# Side-chain changes in an antibody Fv against a Planctomycetia glutaredoxin family protein

The target is a glutaredoxin family protein from Planctomycetia: MNVVIYTRNGCHLCEDAEALVRAHGLTPRMVDVDADAALCEQFNTCVPVVEIDGKIRFRGRVEPVLLRRLLQASGR

The starting binder is an antibody Fv: VH: QVQLVQSGAEVKKPGSSVKVSCKASGGTYNIDISSWVRQAPGQGLEYLGYIAPQLDIENYNEKFKGRVTITADKSTSTAYMELSSLRSEDTAVYYCAREFMNTPNPKAYVSVWGQGTMVTVSS VL: DVVMTQSPLSLPVTLGQPASISCRSSQSLLDVDGSNYLNWFQQRPGQSPRRLIYKASNRASGVPDRFSGSGSGTDFTLKISRVEAEDVGVYYCMQPTHGPITFGQGTKLEIK

The predicted pose of the binder on its target:
Amino acid sequence: MNVVIYTRNGCHLCEDAEALVRAHGLTPRMVDVDADAALCEQFNTCVPVVEIDGKIRFRGRVEPVLLRRLLQASGR
Amino acid sequence: QVQLVQSGAEVKKPGSSVKVSCKASGGTYNIDISSWVRQAPGQGLEYLGYIAPQLDIENYNEKFKGRVTITADKSTSTAYMELSSLRSEDTAVYYCAREFMNTPNPKAYVSVWGQGTMVTVSS
Amino acid sequence: DVVMTQSPLSLPVTLGQPASISCRSSQSLLDVDGSNYLNWFQQRPGQSPRRLIYKASNRASGVPDRFSGSGSGTDFTLKISRVEAEDVGVYYCMQPTHGPITFGQGTKLEIK
Repeated sequence: MNVVIYTRNGCHLCEDAEALVRAHGLTPRMVDVDADAALCEQFNTCVPVVEIDGKIRFRGRVEPVLLRRLLQASGR
Repeated sequence: QVQLVQSGAEVKKPGSSVKVSCKASGGTYNIDISSWVRQAPGQGLEYLGYIAPQLDIENYNEKFKGRVTITADKSTSTAYMELSSLRSEDTAVYYCAREFMNTPNPKAYVSVWGQGTMVTVSS
Repeated sequence: DVVMTQSPLSLPVTLGQPASISCRSSQSLLDVDGSNYLNWFQQRPGQSPRRLIYKASNRASGVPDRFSGSGSGTDFTLKISRVEAEDVGVYYCMQPTHGPITFGQGTKLEIK
């Protein structure tokens, strides 16, 4: 299962999303949107963005119950 | 303020299907979770399933053995629940229960239930 | 399925007196974020259910402070400090975490 979190420095919701994903035993790849002008334009107004297996699943706050349901549906 | 309006009461014969609608008005939100719950006369609440289109997830109670299909139409803010192969035991009030979230704003959370739709299954 | 067991199933209460409803789950509702995901709903006669409590102890918007929730793991309690006439109805606990979502059997609160 591939988890990518698009983030920026100083984003508390991004830190919460990372912590929650790690608490489920997953290692997310963290991508700083400010290091890439195209990503910054794409996601600037709505971080974090959580991508799971190539599909965007969350924009903004990651609800713990919904993440759990999504991981269970994936057989995890 | 979000309001939910469900479609009207239905009388169905065994073996047929019913499709109940649940239209939301009064807001704009990023995540829209549509859950369906039923209540047989004089009984408690029983969960059918949910859909969260923005998260591309759905879940159904296995008790219904694939007889339940939940869908949503984003353009009309309407969720649907279809129950097939109806039995007399499916006679109940069917509720939509919806949660709306506008992340990252935690104050933009809304949880509301529709008025219920009576579905009567009889010969 | 996670079984949610409420006690009592029928609760006659004198107006102005406290009421207490127990809910036990067959599995822990404590999630990886340290929160207990247990909801309480109220259904007044002839009305749709409404949420009273989420995450075991947090009151939903518009819910009077005479309602409080407590508990952790598998044991949870809903309390009404002083019962009013408008509190008549059926109360349900619910867990949203383990699939499928399950409700308790309901507790019917009546004024005696």

Numbering runs sequentially along each chain and follows no antibody scheme. Binder residues carry the prefix VH or VL, and residues without one belong to the target. All structures and binding effects described here are computed predictions, not measurements.

In the starting complex, both chains meet a target helix that includes V65, L66, R68 and R69. VH also reaches the strand from R57 to R59, while VL touches the helical residues A23 and H24. Each variant is made from the best design so far, called the reference, and compared with it.

## Variant 1: VL V32->S

VL V32, in CDR-L1, rests against A23 and H24. With serine in its place, the Fv is about as likely to bind, by the model, and the starting design remains the reference. Serine touches the same residues, and VH N59 gains a hydrogen bond to the Q72 backbone. Valine's hydrophobicity appears to matter little here.

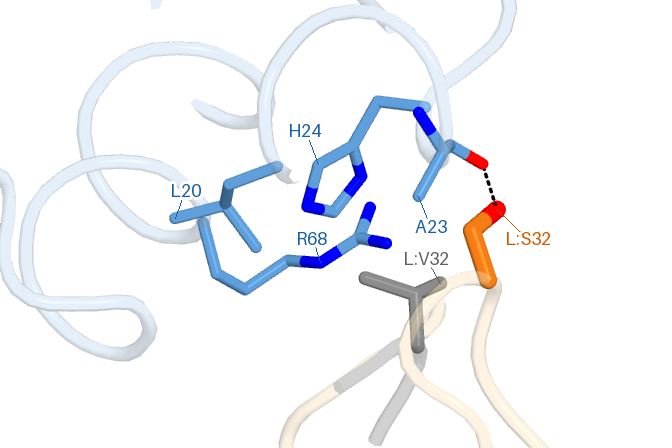
VL V32->S beside A23 and H24, with the old side chain in gray, the new one in orange and target residues in blue. In every panel, a dashed line is a polar contact in that particular model; some don't hold up in repeat predictions, and the text doesn't count them.

## Variant 2: VH T103->Q

This change puts glutamine in CDR-H3, where VH T103 forms a hydrogen bond to the R59 backbone. The predicted likelihood of binding hardly moves, so threonine stays. Glutamine gives up that bond and leans on F58, while VH P104 meets C46. These gains may simply offset the loss.

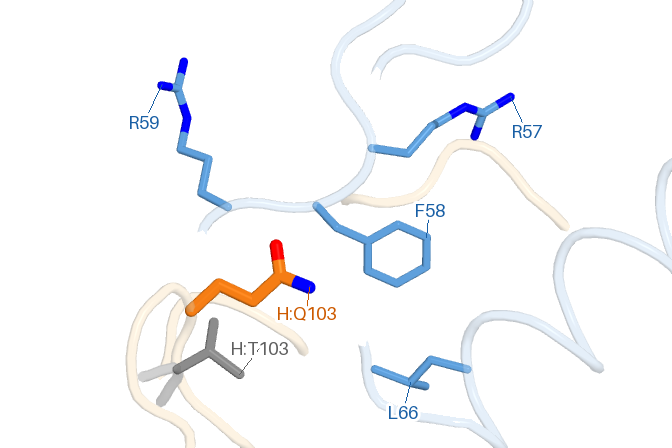
VH T103->Q near F58 and R59, with the old binder overlaid on the new pose.

## Variant 3: VH P104->F

VH P104, also in CDR-H3, only grazes L13 and R61. Phenylalanine here makes the Fv far more likely to bind, by the model, and this variant becomes the reference.

The ring lies against C46, R59 and G60. VH T103 gains a backbone-to-backbone hydrogen bond with R61, and VL H98 a hydrogen bond to Q72. Glycine leaves the backbone exposed, so the area around G60 probably suits a broad, flat ring. Removing proline's constraint may also help the loop settle.

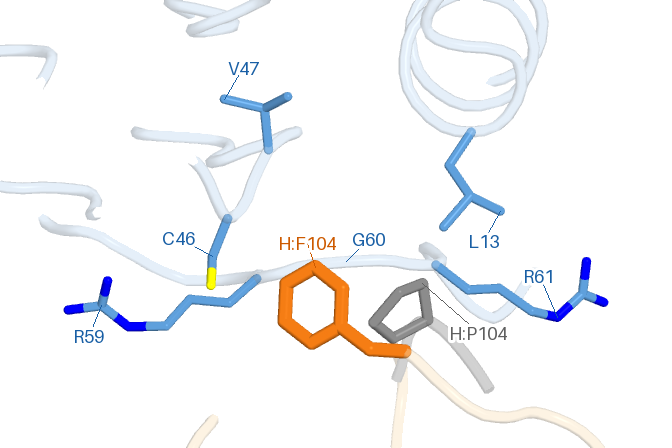
VH P104->F among C46, R59, G60 and R61.

## Variant 4: VL T97->L

Leucine replaces VL T97, a CDR-L3 residue that sits against R68. The model finds this variant less likely to bind, and threonine is retained. Leucine still touches R68, but the hydrogen bond from VL H98 to Q72 disappears. A larger, wholly nonpolar side chain may disturb the loop without offering anything in return.

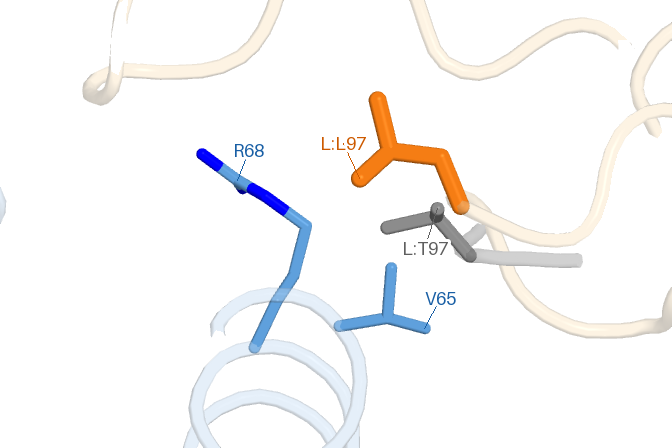
VL T97->L next to V65 and R68.

## Variant 5: VL G99->L

Further along CDR-L3, VL G99 hydrogen bonds to Q72 through its backbone. With leucine here, the Fv is predicted to be more likely to bind, and the change is carried forward.

Leucine keeps the bond and adds contact with R69, plausibly covering the nonpolar stem of that arginine. Elsewhere, VH D56 gains a backbone hydrogen bond to R57, while VH I31 and VH M101 lose their hold on L66 and VH I57 leaves R69. The effect may therefore extend beyond the new side chain.

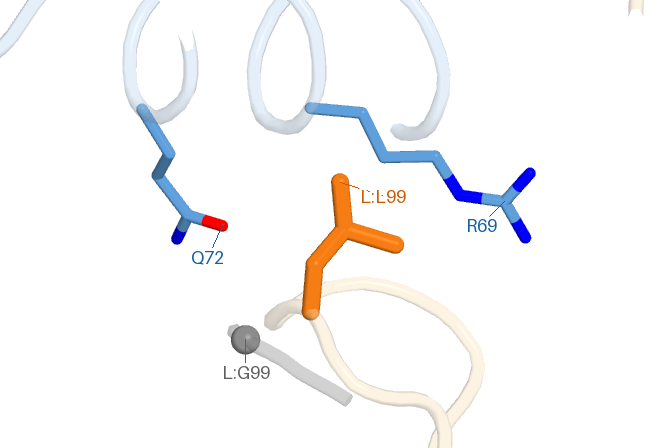
VL G99->L alongside R69 and Q72.

## Variant 6: VH D56->Q

In CDR-H2, VH D56 lies against K55, forms a salt bridge with it and makes a backbone hydrogen bond to R57. Glutamine leaves the computed chance of binding about the same, and the reference stands. It preserves everything but the salt bridge, which suggests that this charge pair contributes little.

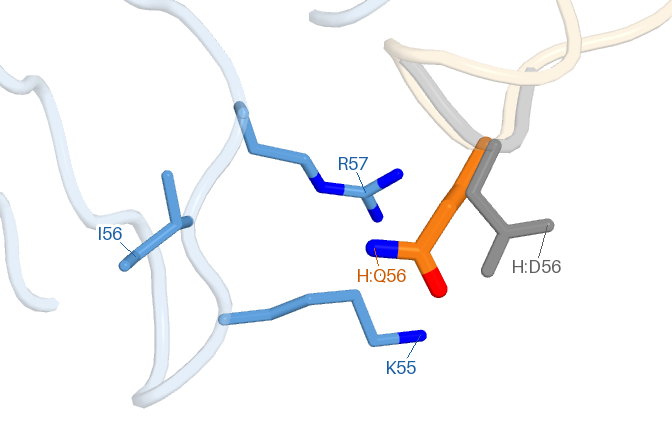
VH D56->Q with K55, I56 and R57.

## Variant 7: VH F104->V

Valine takes the place of VH F104, the ring covering C46, R59 and G60. By the model, the result is far less likely to bind, so phenylalanine stays.

Valine makes no lasting contact with the target. VH D56 loses its packing with K55 and its bond to R57, and VL P96 leaves V65. New contacts with R61, L66 and R68 elsewhere do not compensate. Hydrophobicity alone seems insufficient when the side chain is too short to reach the surface.

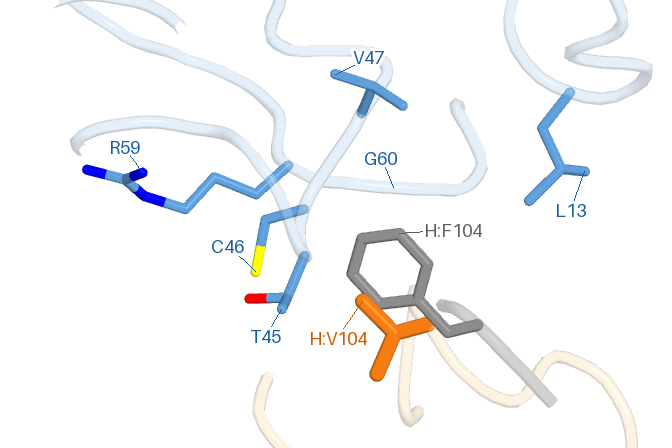
VH F104->V near C46, R59 and G60.

## Variant 8: VH Y29->F

This change removes the hydroxyl from VH Y29, a CDR-H1 residue with no consistent target contact. Binding is predicted to be about as likely as before, and tyrosine is kept. Phenylalanine does not engage the target either, which probably explains the indifference.

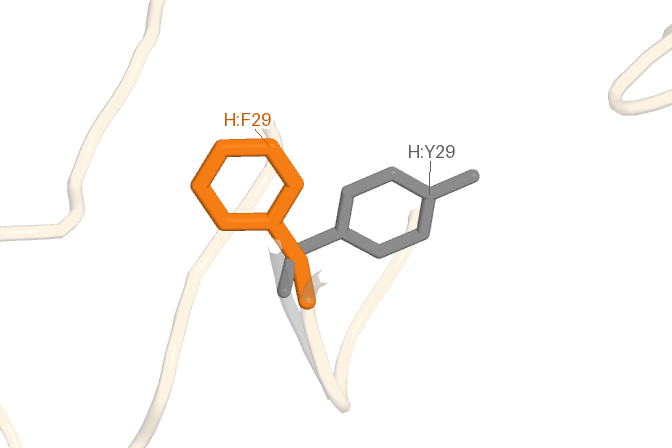
VH Y29->F, with no target residue near enough to show.

## Variant 9: VL V32->W

Tryptophan now replaces VL V32, next to A23 and H24. The Fv becomes less likely to bind in the model, and the change is dropped. The indole meets A19, L20 and A23 but not H24, and VL H98 loses contact with R68. Since serine is tolerated here, the likely problem is bulk that shifts how VL sits.

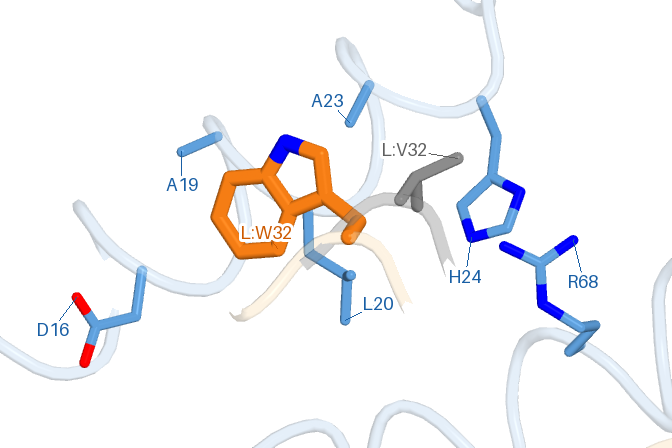
VL V32->W beside A19, L20, A23 and H24.

## Variant 10: VH Y50->H

VH Y50, in CDR-H2, leans on R69. A histidine version is about equally likely to bind, according to the model, so the reference is unchanged. Histidine maintains the contact and adds a hydrogen bond to R69. That bond may only repay the cost of taking polar groups out of water.

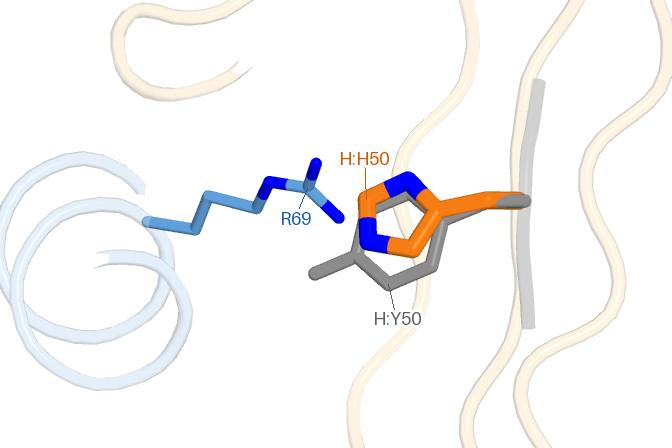
VH Y50->H next to R69.

## Variant 11: VH M101->Y

In the reference, VH M101 of CDR-H3 merely brushes E63. Changing it to tyrosine gives an Fv that is more likely to bind, by the model, and this is the new reference.

The ring settles against E63 and L66. VH I31 returns to L66 and VH I57 meets R69 and A73, although VH D56 loses its interactions with K55 and R57. A rigid ring probably fills the space by the helix better than flexible methionine, outweighing those losses.

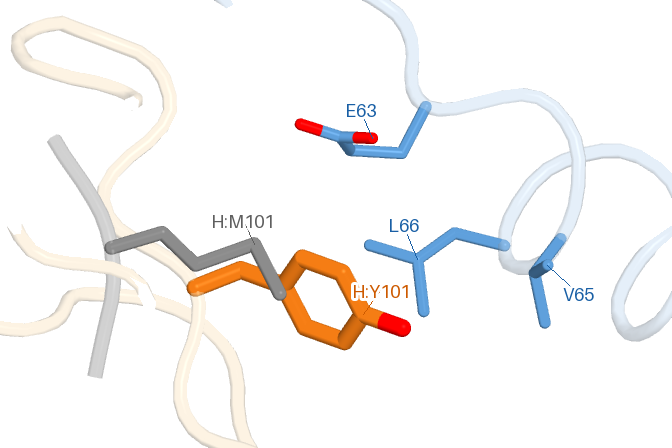
VH M101->Y with E63, V65 and L66.

## Variant 12: VH I33->V

Valine trims a carbon from VH I33, which contacts L66 from CDR-H1. The modelled likelihood of binding holds steady, and isoleucine remains. Valine scarcely reaches L66, while VH D56 recovers its salt bridge with K55 and VL D33 touches P64. Either the weakened contact is minor or these gains balance it.

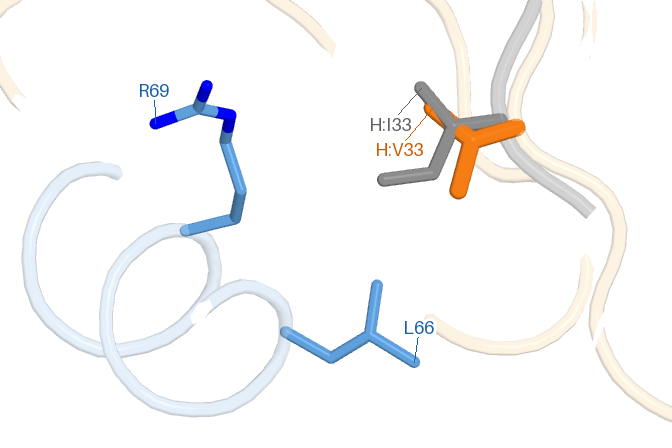
VH I33->V near L66 and R69.

## Variant 13: VH I31->V

VH I31, another CDR-H1 neighbor of L66, is also shortened to valine. This variant is predicted to be neither more nor less likely to bind and is not adopted. Valine still reaches L66, VH D56 pairs with K55, and VH I57 meets L70. The extra carbon appears dispensable.

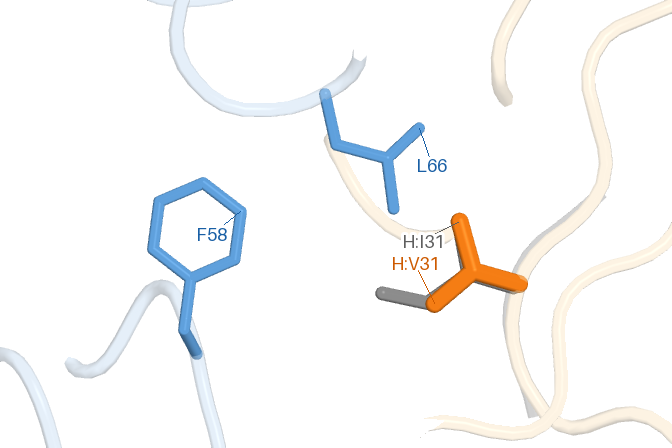
VH I31->V beside F58 and L66.

## Variant 14: VL D31->E

VL D31, in CDR-L1, forms a salt bridge with R68, and glutamate carries the same charge on a longer arm. The model rates this variant less likely to bind, so aspartate stays.

Glutamate keeps the bridge and lies against R68, and VH gains contacts with K55, R61 and L70. However, VL T97 loses its backbone hydrogen bond to Q72. The extra length may strain the local fit, but the contacts do not clearly explain the result.

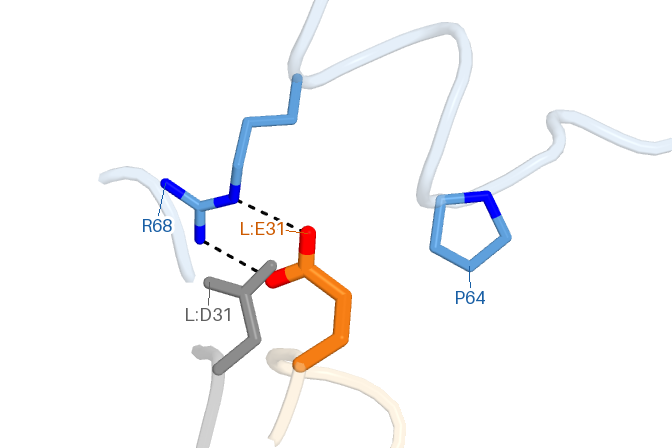
VL D31->E with P64 and R68.

## Variant 15: VH F104->Y

Tyrosine adds a hydroxyl to the VH F104 ring, which rests on C46, R59 and G60. The computed prospect of binding is much the same, and phenylalanine is retained. Tyrosine covers the same residues. Taken with proline and valine, this points to the aromatic ring as the useful feature.

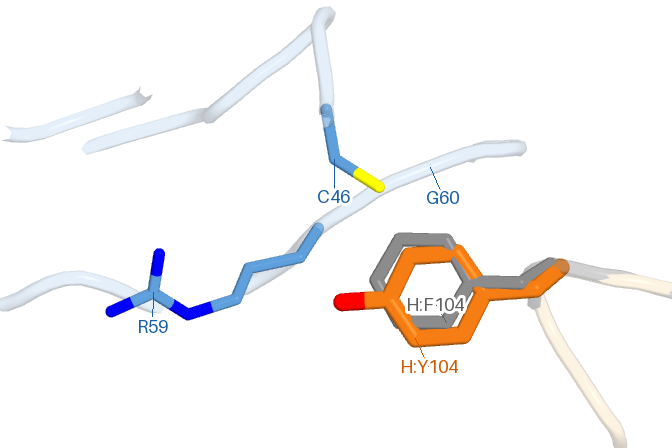
VH F104->Y against C46, R59 and G60.

## Variant 16: VH L55->D

Aspartate replaces VH L55, a CDR-H2 residue that nestles against F58 and L66 and makes a backbone hydrogen bond to R57. The Fv is less likely to bind, by the model, and leucine stays.

Aspartate keeps only the backbone bond. VH I31 leaves L66 and VH I57 trades R69 and A73 for L70, though VH D56 regains K55. A charge beside F58 and L66 probably forfeits hydrophobic burial and is costly to strip of water.

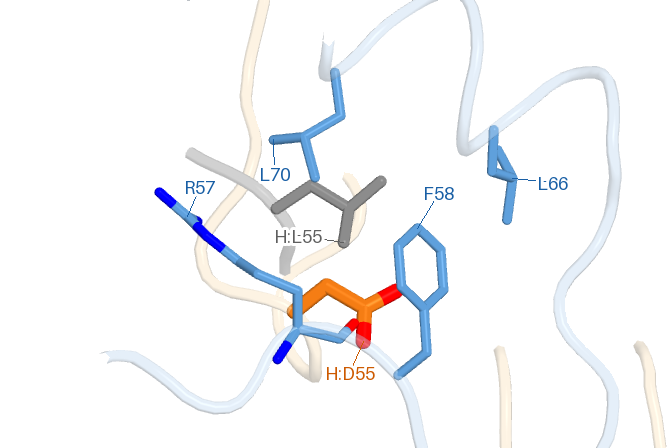
VH L55->D among R57, F58, L66 and L70.

## The final design

The best design overall is variant 11: VH: QVQLVQSGAEVKKPGSSVKVSCKASGGTYNIDISSWVRQAPGQGLEYLGYIAPQLDIENYNEKFKGRVTITADKSTSTAYMELSSLRSEDTAVYYCAREFYNTFNPKAYVSVWGQGTMVTVSS VL: DVVMTQSPLSLPVTLGQPASISCRSSQSLLDVDGSNYLNWFQQRPGQSPRRLIYKASNRASGVPDRFSGSGSGTDFTLKISRVEAEDVGVYYCMQPTHLPITFGQGTKLEIK

It carries VH M101->Y / VH P104->F / VL G99->L. By the model, it is far more likely to bind than the starting Fv, and its interface is predicted with confidence.

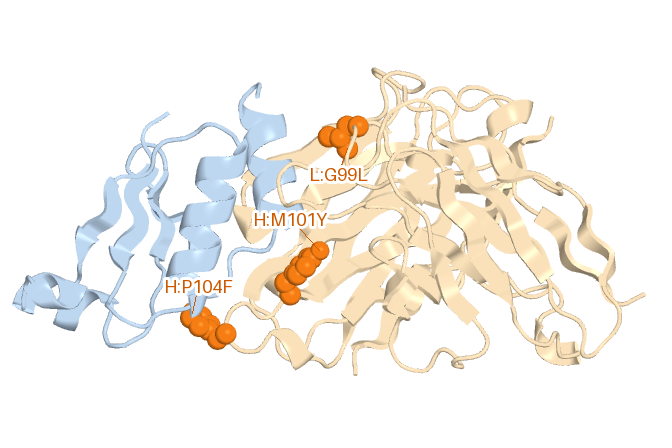
The whole final complex, with the target in pale blue, the binder in pale orange and side chains that differ from the start as orange spheres.

## What this target wants from a binder

Above all, the predictions favor an aromatic ring, phenylalanine or tyrosine, at VH 104 to cover C46, R59 and G60. They also favor tyrosine at VH 101 against E63 and L66, and hydrophobic leucine at VH 55 against F58 and L66. Leucine is preferred to glycine at VL 99, where it touches R69 when introduced and Q72 in the final design. Around R68, the preference is for compact polar residues: aspartate at VL 31 and threonine at VL 97.

The predictions argue against proline or valine at VH 104, a negative charge at VH 55, and larger replacements such as glutamate at VL 31, tryptophan at VL 32 or leucine at VL 97. Removing the K55 salt bridge or adding a hydrogen bond from VH 50 makes little predicted difference. Well-fitted coverage of the surfaces around G60 and L66 appears to matter more.